# Fitting a minibinder to a helical patch on a guanylyltransferase

A phenylalanine near the target's C-terminus offers a binder an aromatic ring to rest against. It belongs to a largely helical site where methionines and other nonpolar residues adjoin an acidic stretch. The target is 3-phospho-D-glycerate guanylyltransferase from Gammaproteobacteria, and the design is a 74-residue minibinder.

Target sequence: MFRARSRRDECYPVSTSAVIPIKQLENAKQRLAPILDTGERNNFFRAMVEDVLTAVEACTLVDEIVVVTRDPVVADLALSYEAEILDEPDNAGLIPSVSKAAGCLANKGTNVMMFLPGDVPLVTPEELEIVLEGFGRQAGAEFMIVPASDLGGSNCIACSPPDCMEFEFGENSFRRHLAISRRLDIEPCVAKLPGIGLDVDTPEDLAELSRILMESRLESNTHRYIRESGIMERMLEDFQKIG

Starting binder sequence: MPTFREIVEDRSLTKAELRALREAMTEEDYERLRAELKEYIKEKLPKLSEDEKWYTAMIAVLLRVVGEELKKRR

Predicted structure:
């Protein structure tokens, strides 16, 4: 893909690849270690990844799914969604992984890259449509960002061309990405989306997730895992013993 | 500081509000909420739906985090 967009109009196809970096299942969700054991964290994270991949697969505006990983279990899972696997760069981390994918996609001529993490289990295809509808059709570079609900992190980023941004993930990255975009003379578009806005990393996130799932009749891998795992019963028993 | 029952049955508290409650909780608040949780479990748990049990357990997890933090201060 390229920066030459003078011939685009709303009828011209825009190619979009979703980039989902997933490091390893075995080291997942360490902030949940006080309340979930290693196997529970692995299975819980896997369920969330499955829900993210399901939502992305169902979004008709996404032409390709790229999973960035070196974990063969994650790779096998991703292949079941017909995703392309990109190896993690040697310098591990979210910034190098997303940057590598953006560069590869730009070299292939892809018009739009959409970053989405594996731990936003409430994402819906409708939310992804809000991010992507009409995106990537202007002559210049475009940048869309969905912040975490507390306005701290960056829970989804769309870029056109894929490599138009510099990435600075981490704590308080939403504001950093806004500043970067403006420094590059790209006016950022911001969408606040409740499903994408809830990444699940802390006990408070898990509590919020549980509240929403209880009010929703959504059948999901994450909801099913929590329901069937025995975790809730164990947590109540553990609390009584600590007391 | 609300009662344990108010927290689990109101369900209108956001993630940020729950974090603020956890951070503001005194040792006296914690001991009261722990006792209320134990009574709530005895009274209500067998009659709760599975989803209601999940929410109750998640709020109990927040109390456990406070308990661990209080141990570190002692």
């Amino acid at each position: 893909m390229f920066r030459a967009r003078s011939r685009r109009d709303e009828c011209y196809p825009v190619s979009t690849s979703a980039v989902i970096p997933i490091k390893q299942l075995e080291n997942a969700k360490q902030r949940l270690a006080p309340i979930l054991d290693t196997g529970e964290r692995n299975n819980f994270f896997r369920a969330m990844v499955e829900d993210v991949l399901t939502a992305v697969e169902a979004c008709t505006l996404v032409d390709e799914i790229v999973v960035v990983t070196r974990d063969p279990v994650v790779a096998d899972l991703a292949l079941s969604y017909e995703a392309e696997i990109l190896d993690e760069p040697d310098n591990a981390g979210l910034i190098p992984s997303v940057s590598k994918a953006a560069g590869c996609l730009a070299n292939k001529g892809t018009n739009v890259m959409m970053f989405l993490p594996g731990d936003v289990p409430l994402v819906t295809p409708e939310e992804l449509e809000i991010v992507l509808e009409g995106f990537g059709r202007q002559a210049g570079a475009e940048f869309m960002i969905v912040p975490a609900s507390d306005l701290g992190g960056s829970n989804c980023i769309a870029c056109s061309p894929p490599d138009c941004m510099e990435f600075e993930f981490g704590e308080n990255s939403f504001r950093r990405h806004l500043a970067i975009s403006r420094r590059l003379d790209i006016e950022p578009c911001v969408a606040k989306l409740p499903g994408i806005g809830l990444d699940v990393d802390t006990p408070e996130d898990l509590a919020e997730l549980s509240r929403i799932l209880m009010e929703s009749r959504l059948e999901s891998n994450t909801h099913r895992y929590i329901r069937e795992s025995g975790i809730m019963e164990r947590m109540l028993e553990d609390f009584q013993k600590i007391g | 500081m609300p009662t344990f029952r108010e927290i689990v049955e109101d369900r209108s508290l956001t993630k940020a509000e729950l974090r603020a409650l956890r951070e503001a909780m005194t040792e006296e608040d914690y001991e009261r909420l722990r006792a209320e949780l134990k009574e709530y479990i005895k009274e209500k748990l067998p009659k709760l739906s599975e989803d209601e049990k999940w929410y109750t357990a998640m709020i109990a997890v927040l109390l456990r985090v406070v308990g661990e933090e209080l141990k570190k201060r002692r």

All structures here are predicted, and every change in binding is computed from them rather than measured. Each candidate adds a mutation to the current lead, which at first is the starting binder.

## 1. Tyr55 to Met

Tyr55, on binder helix 4, lies against the target's Arg211 and Met214. The change to Met seems to do nothing to predicted binding, and the current lead stays. Met55 finds no lasting partner, but binder Lys38 hydrogen-bonds to the backbone of target Gln240 and Gly243, and binder Thr56 meets Leu236. These gains may offset the loss.

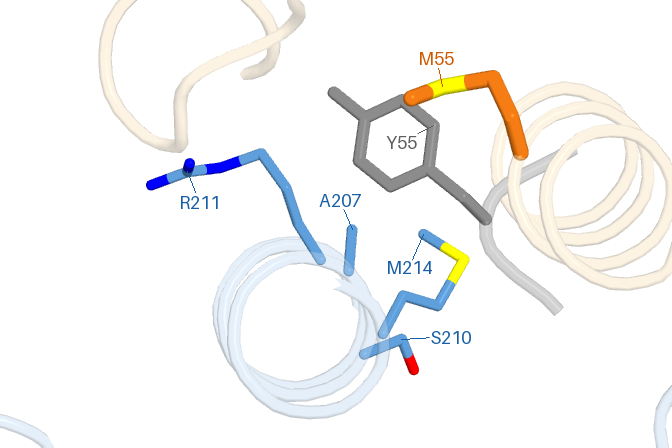
Tyr55 (gray) to Met (orange), with target Ala207, Ser210, Arg211 and Met214 in blue. Dashes in these pictures mark polar contacts in a single prediction; the text counts only contacts that most of the models share.

## 2. Tyr30 to His

Tyr30, on binder helix 3, has no consistent contact with the target. The His variant shows essentially unchanged binding in the model and is not kept. His30 also stays off the target, which probably explains the indifference.

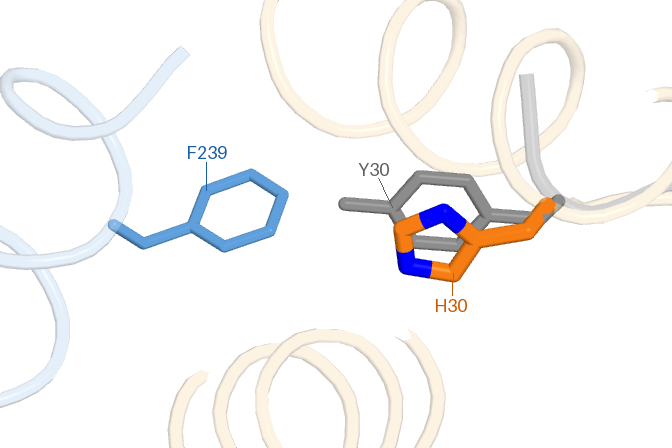
Tyr30 to His, with target Phe239.

## 3. Val61 to Gly

Val61, on binder helix 4, rests on target Ile35 and Met235. Gly is predicted to make the binder tighter, and this candidate becomes the current lead. Gly61 only grazes those residues, while binder Val65 now reaches Pro34. Glycine usually destabilizes a helix, so the gain suggests that valine crowds this spot and its removal lets the helix settle.

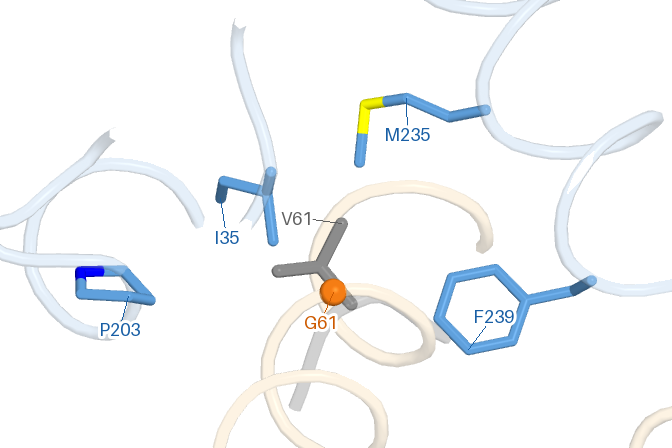
Val61 to Gly, with target Ile35, Pro203, Met235 and Phe239.

## 4. Trp54 to Ile

Trp54, on binder helix 4, hydrogen-bonds to target Ser210 and presses against Ile226, Ile231 and Met232. The change to Ile seems to help predicted binding greatly, and it is carried forward.

Ile54 sits against Ile226, Arg227 and Met232, without the hydrogen bond. Elsewhere, the backbone of binder Lys15 gains a hydrogen bond to target Glu208, and binder Glu50 no longer lies near the like-charged Glu233. A compact nonpolar side chain probably fits here better than the broad indole, allowing the rest of the binder to seat more comfortably.

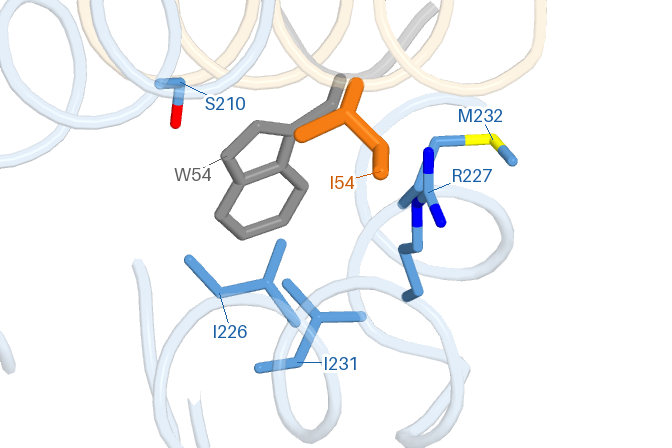
Trp54 to Ile, with target Ser210, Ile226, Arg227, Ile231 and Met232.

## 5. Arg34 to Ser

Arg34, on binder helix 3, touches target Phe239. Ser is expected to make the binder neither tighter nor looser, so Arg stays. Ser34 still touches the ring, suggesting that this contact needs neither arginine's length nor its charge.

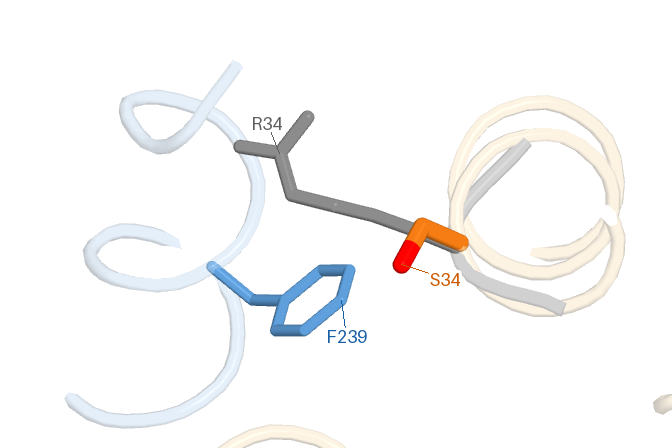
Arg34 to Ser, with target Phe239.

## 6. Ala60 to Leu

Ala60, on binder helix 4, also meets target Phe239. The Leu variant shows reduced predicted binding and is dropped. Leu60 reaches Met235 and Leu236 as well as Phe239, but binder Arg11 loses its backbone hydrogen bond to target Arg211. The extra bulk may prop the helix away from its preferred position, so touching more of the target need not mean a better fit.

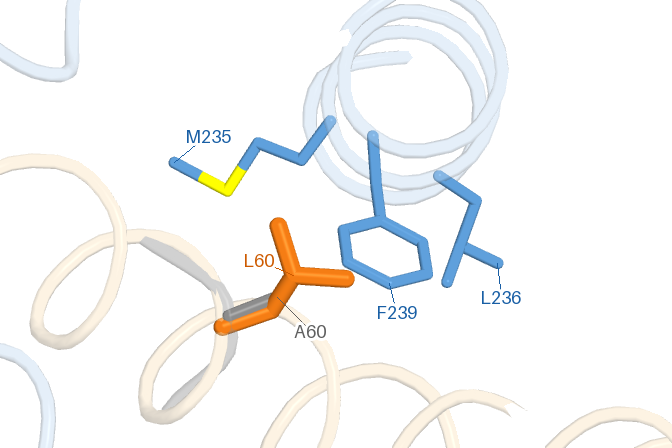
Ala60 to Leu, with target Met235, Leu236 and Phe239.

## 7. Met58 to Ile

Met58, on binder helix 4, nestles against target Leu206, Ala207 and Met235. In the model the change to Ile seems to make no difference, and Met is retained. Ile58 keeps the same partners, so this patch appears to accept nonpolar side chains of similar size but different shape.

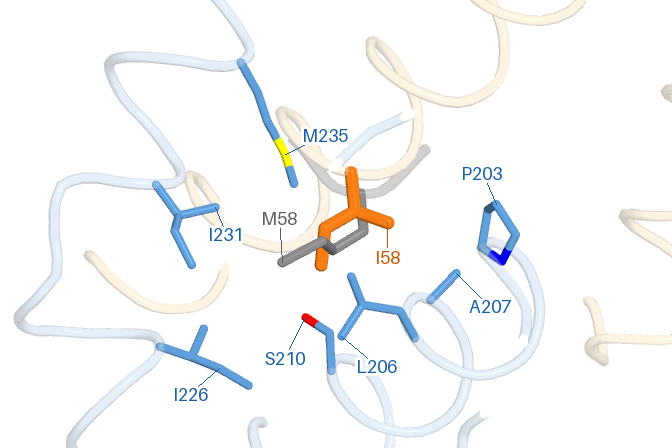
Met58 to Ile, with target residues including Leu206, Ala207 and Met235.

## 8. Tyr55 to Val

In the current lead, binder Tyr55 spans target Ala207, Ser210, Arg211 and Met214. The Val variant shows about the same computed binding and is set aside. Val55 keeps these neighbors except Ala207. Together with the earlier Met result, this suggests that the aromatic ring is dispensable.

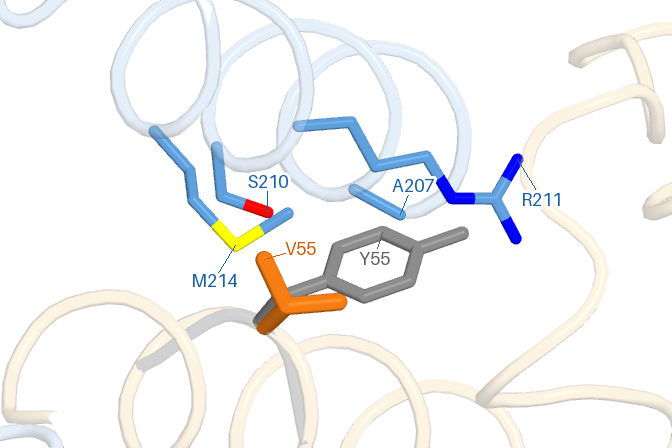
Tyr55 to Val, with target Ala207, Ser210, Arg211 and Met214.

## 9. Met58 to Arg

Binder Met58 covers the nonpolar patch of target Leu206, Ala207 and Met235. Arg is predicted to make the binder far looser, and the current lead stands.

The binder shifts its pose. Arg58 still touches Ala207 but leaves Leu206 and Met235, forming a salt bridge with target Glu208 while lying against the positive Arg211. Binder Arg11 loses its hold on Arg211 and Met214. Since Ile is tolerated here, the likely problem is the cost of burying a charge, which the new salt bridge does not repay.

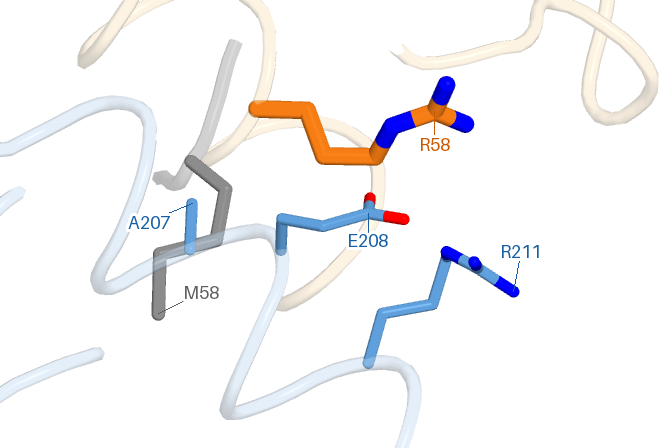
Met58 to Arg, with the old binder laid onto the new pose, beside target Ala207, Glu208 and Arg211.

## 10. Lys38 to Trp

Lys38, on binder helix 3, leans on target Phe239. The change to Trp seems to leave predicted binding where it is, so Lys remains. Trp38 spreads across Phe239, Gln240 and Gly243, while binder Tyr55 loses touch with Ala207 and Met214. Gains at this edge may be canceled by losses elsewhere.

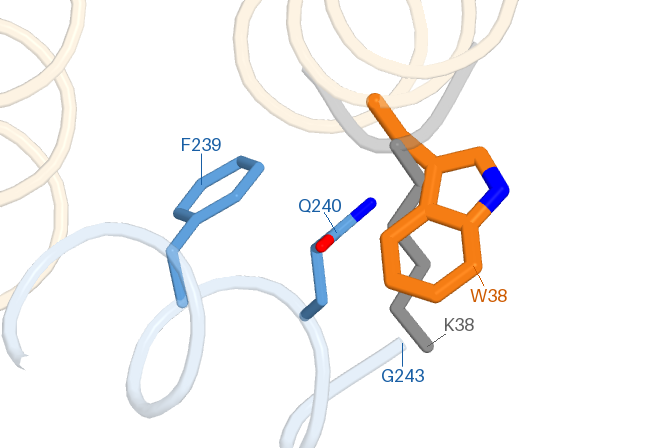
Lys38 to Trp, with target Phe239, Gln240 and Gly243.

## 11. Lys15 to Gly

Lys15, on binder helix 2, lies along target Glu204 and Glu208, with a salt bridge to Asp205 and a hydrogen bond from its backbone to Glu208. The Gly variant shows improved predicted binding and becomes the current lead.

Gly15 keeps the backbone bond. Binder Arg19 takes over the salt bridge with Asp205 and hydrogen-bonds to Thr202, and binder Leu18 comes to rest on Glu204. Removing the lysine side chain probably lets the helix fit more closely, with a neighbor supplying the positive charge.

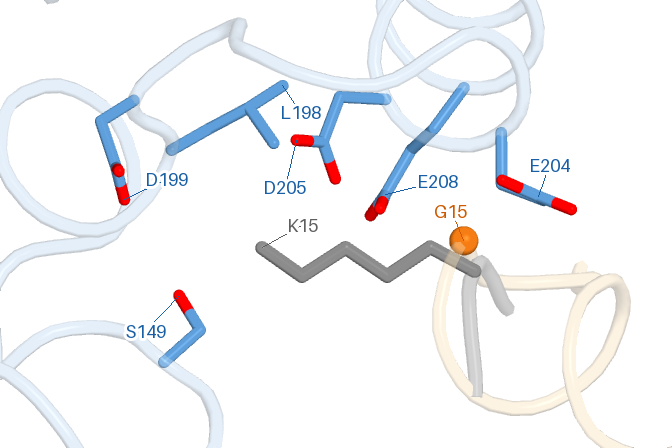
Lys15 to Gly, with target residues including Glu204, Asp205 and Glu208.

## 12. Leu62 to His

Leu62, on binder helix 4, contacts target Pro203 and Glu204. By the model's estimate, His makes the binder looser, and it is not kept. His62 hydrogen-bonds to Glu204 but gives up Pro203, and binder Arg64 parts from Asp238. A hydrogen bond that competes with water is probably a poor trade for nonpolar contact with the proline ring.

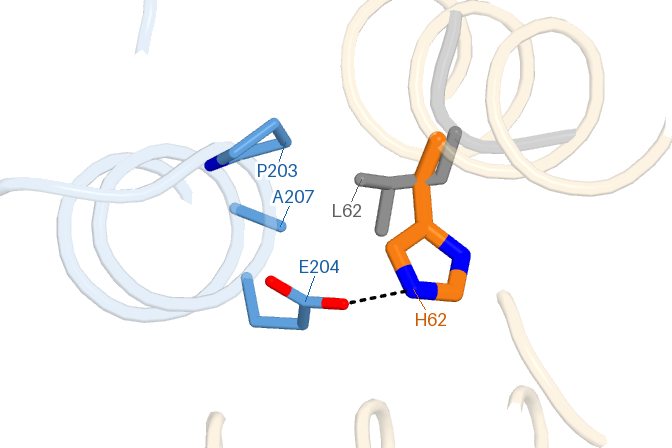
Leu62 to His, with target Pro203, Glu204 and Ala207.

## 13. Leu18 to Lys

Leu18, on binder helix 2, rests against target Glu204. The change to Lys seems to hurt predicted binding badly, so Leu stays. Despite the acidic residues nearby, Lys18 ends up close to target Arg211. The backbone hydrogen bonds from binder Arg11 and Leu13 to Arg211 disappear, as does that from Gly15 to Glu208. Repulsion between the positive charges likely unseats this stretch of the binder.

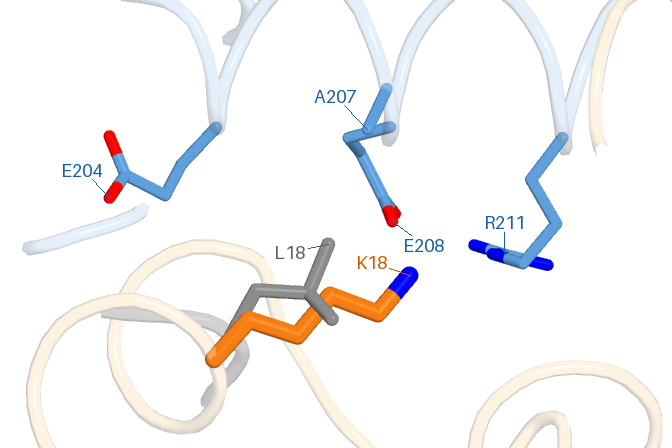
Leu18 to Lys, with target Glu204, Ala207, Glu208 and Arg211.

## 14. Leu13 to Val

Leu13, in a binder loop, hydrogen-bonds through its backbone to target Arg211. The Val variant shows practically unchanged binding in the model and is not carried forward. Val13 makes the same bond, as is plausible for an interaction that does not use the side chain.

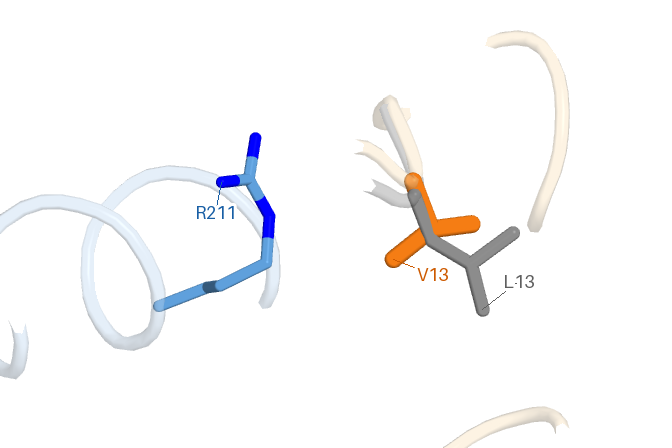
Leu13 to Val, with target Arg211.

## 15. Leu37 to Phe

Leu37, on binder helix 3, sits against target Phe239. Phe is predicted to make the binder neither tighter nor looser, and Leu is retained. Phe37 adds Leu236 and Gln240 to its partners, and binder Tyr30 and Ala60 also meet Phe239. The contacts do not explain why this wider coverage brings no benefit.

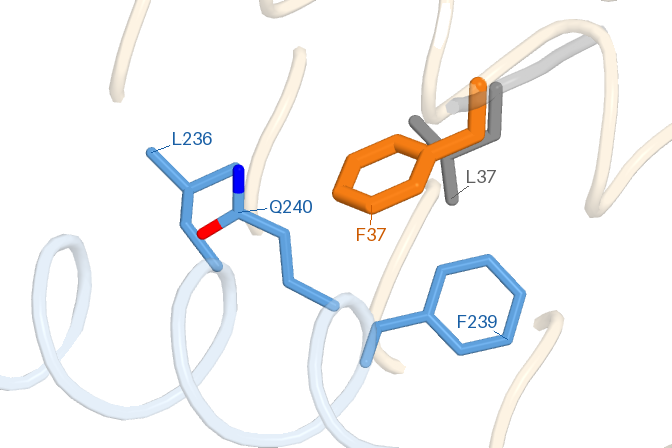
Leu37 to Phe, with target Leu236, Phe239 and Gln240.

## The final design and what the target wants

The best design overall carries Val61 to Gly, Trp54 to Ile and Lys15 to Gly. It is predicted to bind far better than the starting binder, and its interface is modeled with confidence.

Final binder sequence: MPTFREIVEDRSLTGAELRALREAMTEEDYERLRAELKEYIKEKLPKLSEDEKIYTAMIAGLLRVVGEELKKRR

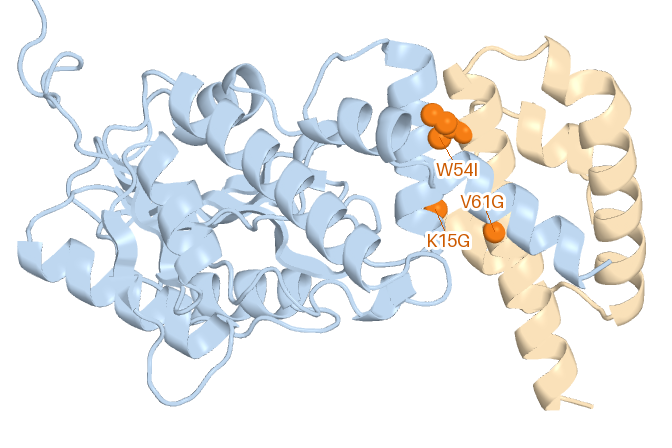
The final complex, with the target in pale blue, the binder in pale orange and the mutated positions 15, 54 and 61 as orange spheres.

The predictions favor medium-sized nonpolar side chains along binder helix 4. Ile suits position 54, against target Ile226 and Met232, much better than Trp. Met or Ile serves at 58, over Leu206, Ala207 and Met235, and Leu is preferred to His at 62, beside Pro203. Small residues are favored where space appears limited: Ala at 60 and Gly at 61 and 15.

On the charged side of the site, the favored design uses the backbone of binder residues 11, 13 and 15 to hold target Arg211 and Glu208. Binder Arg19 and Arg22 pair with target Asp205 and Glu204, and an uncharged Leu occupies position 18. Binder positions 30, 34, 37 and 38, around target Phe239, tolerate the mutations tried without gaining from them, as do 13 and 55.

Above all, the predictions argue against a positive charge at binder position 18 or 58, where it ends up beside target Arg211. They also discourage adding bulk at 60 or trading nonpolar contact for a hydrogen bond at 62.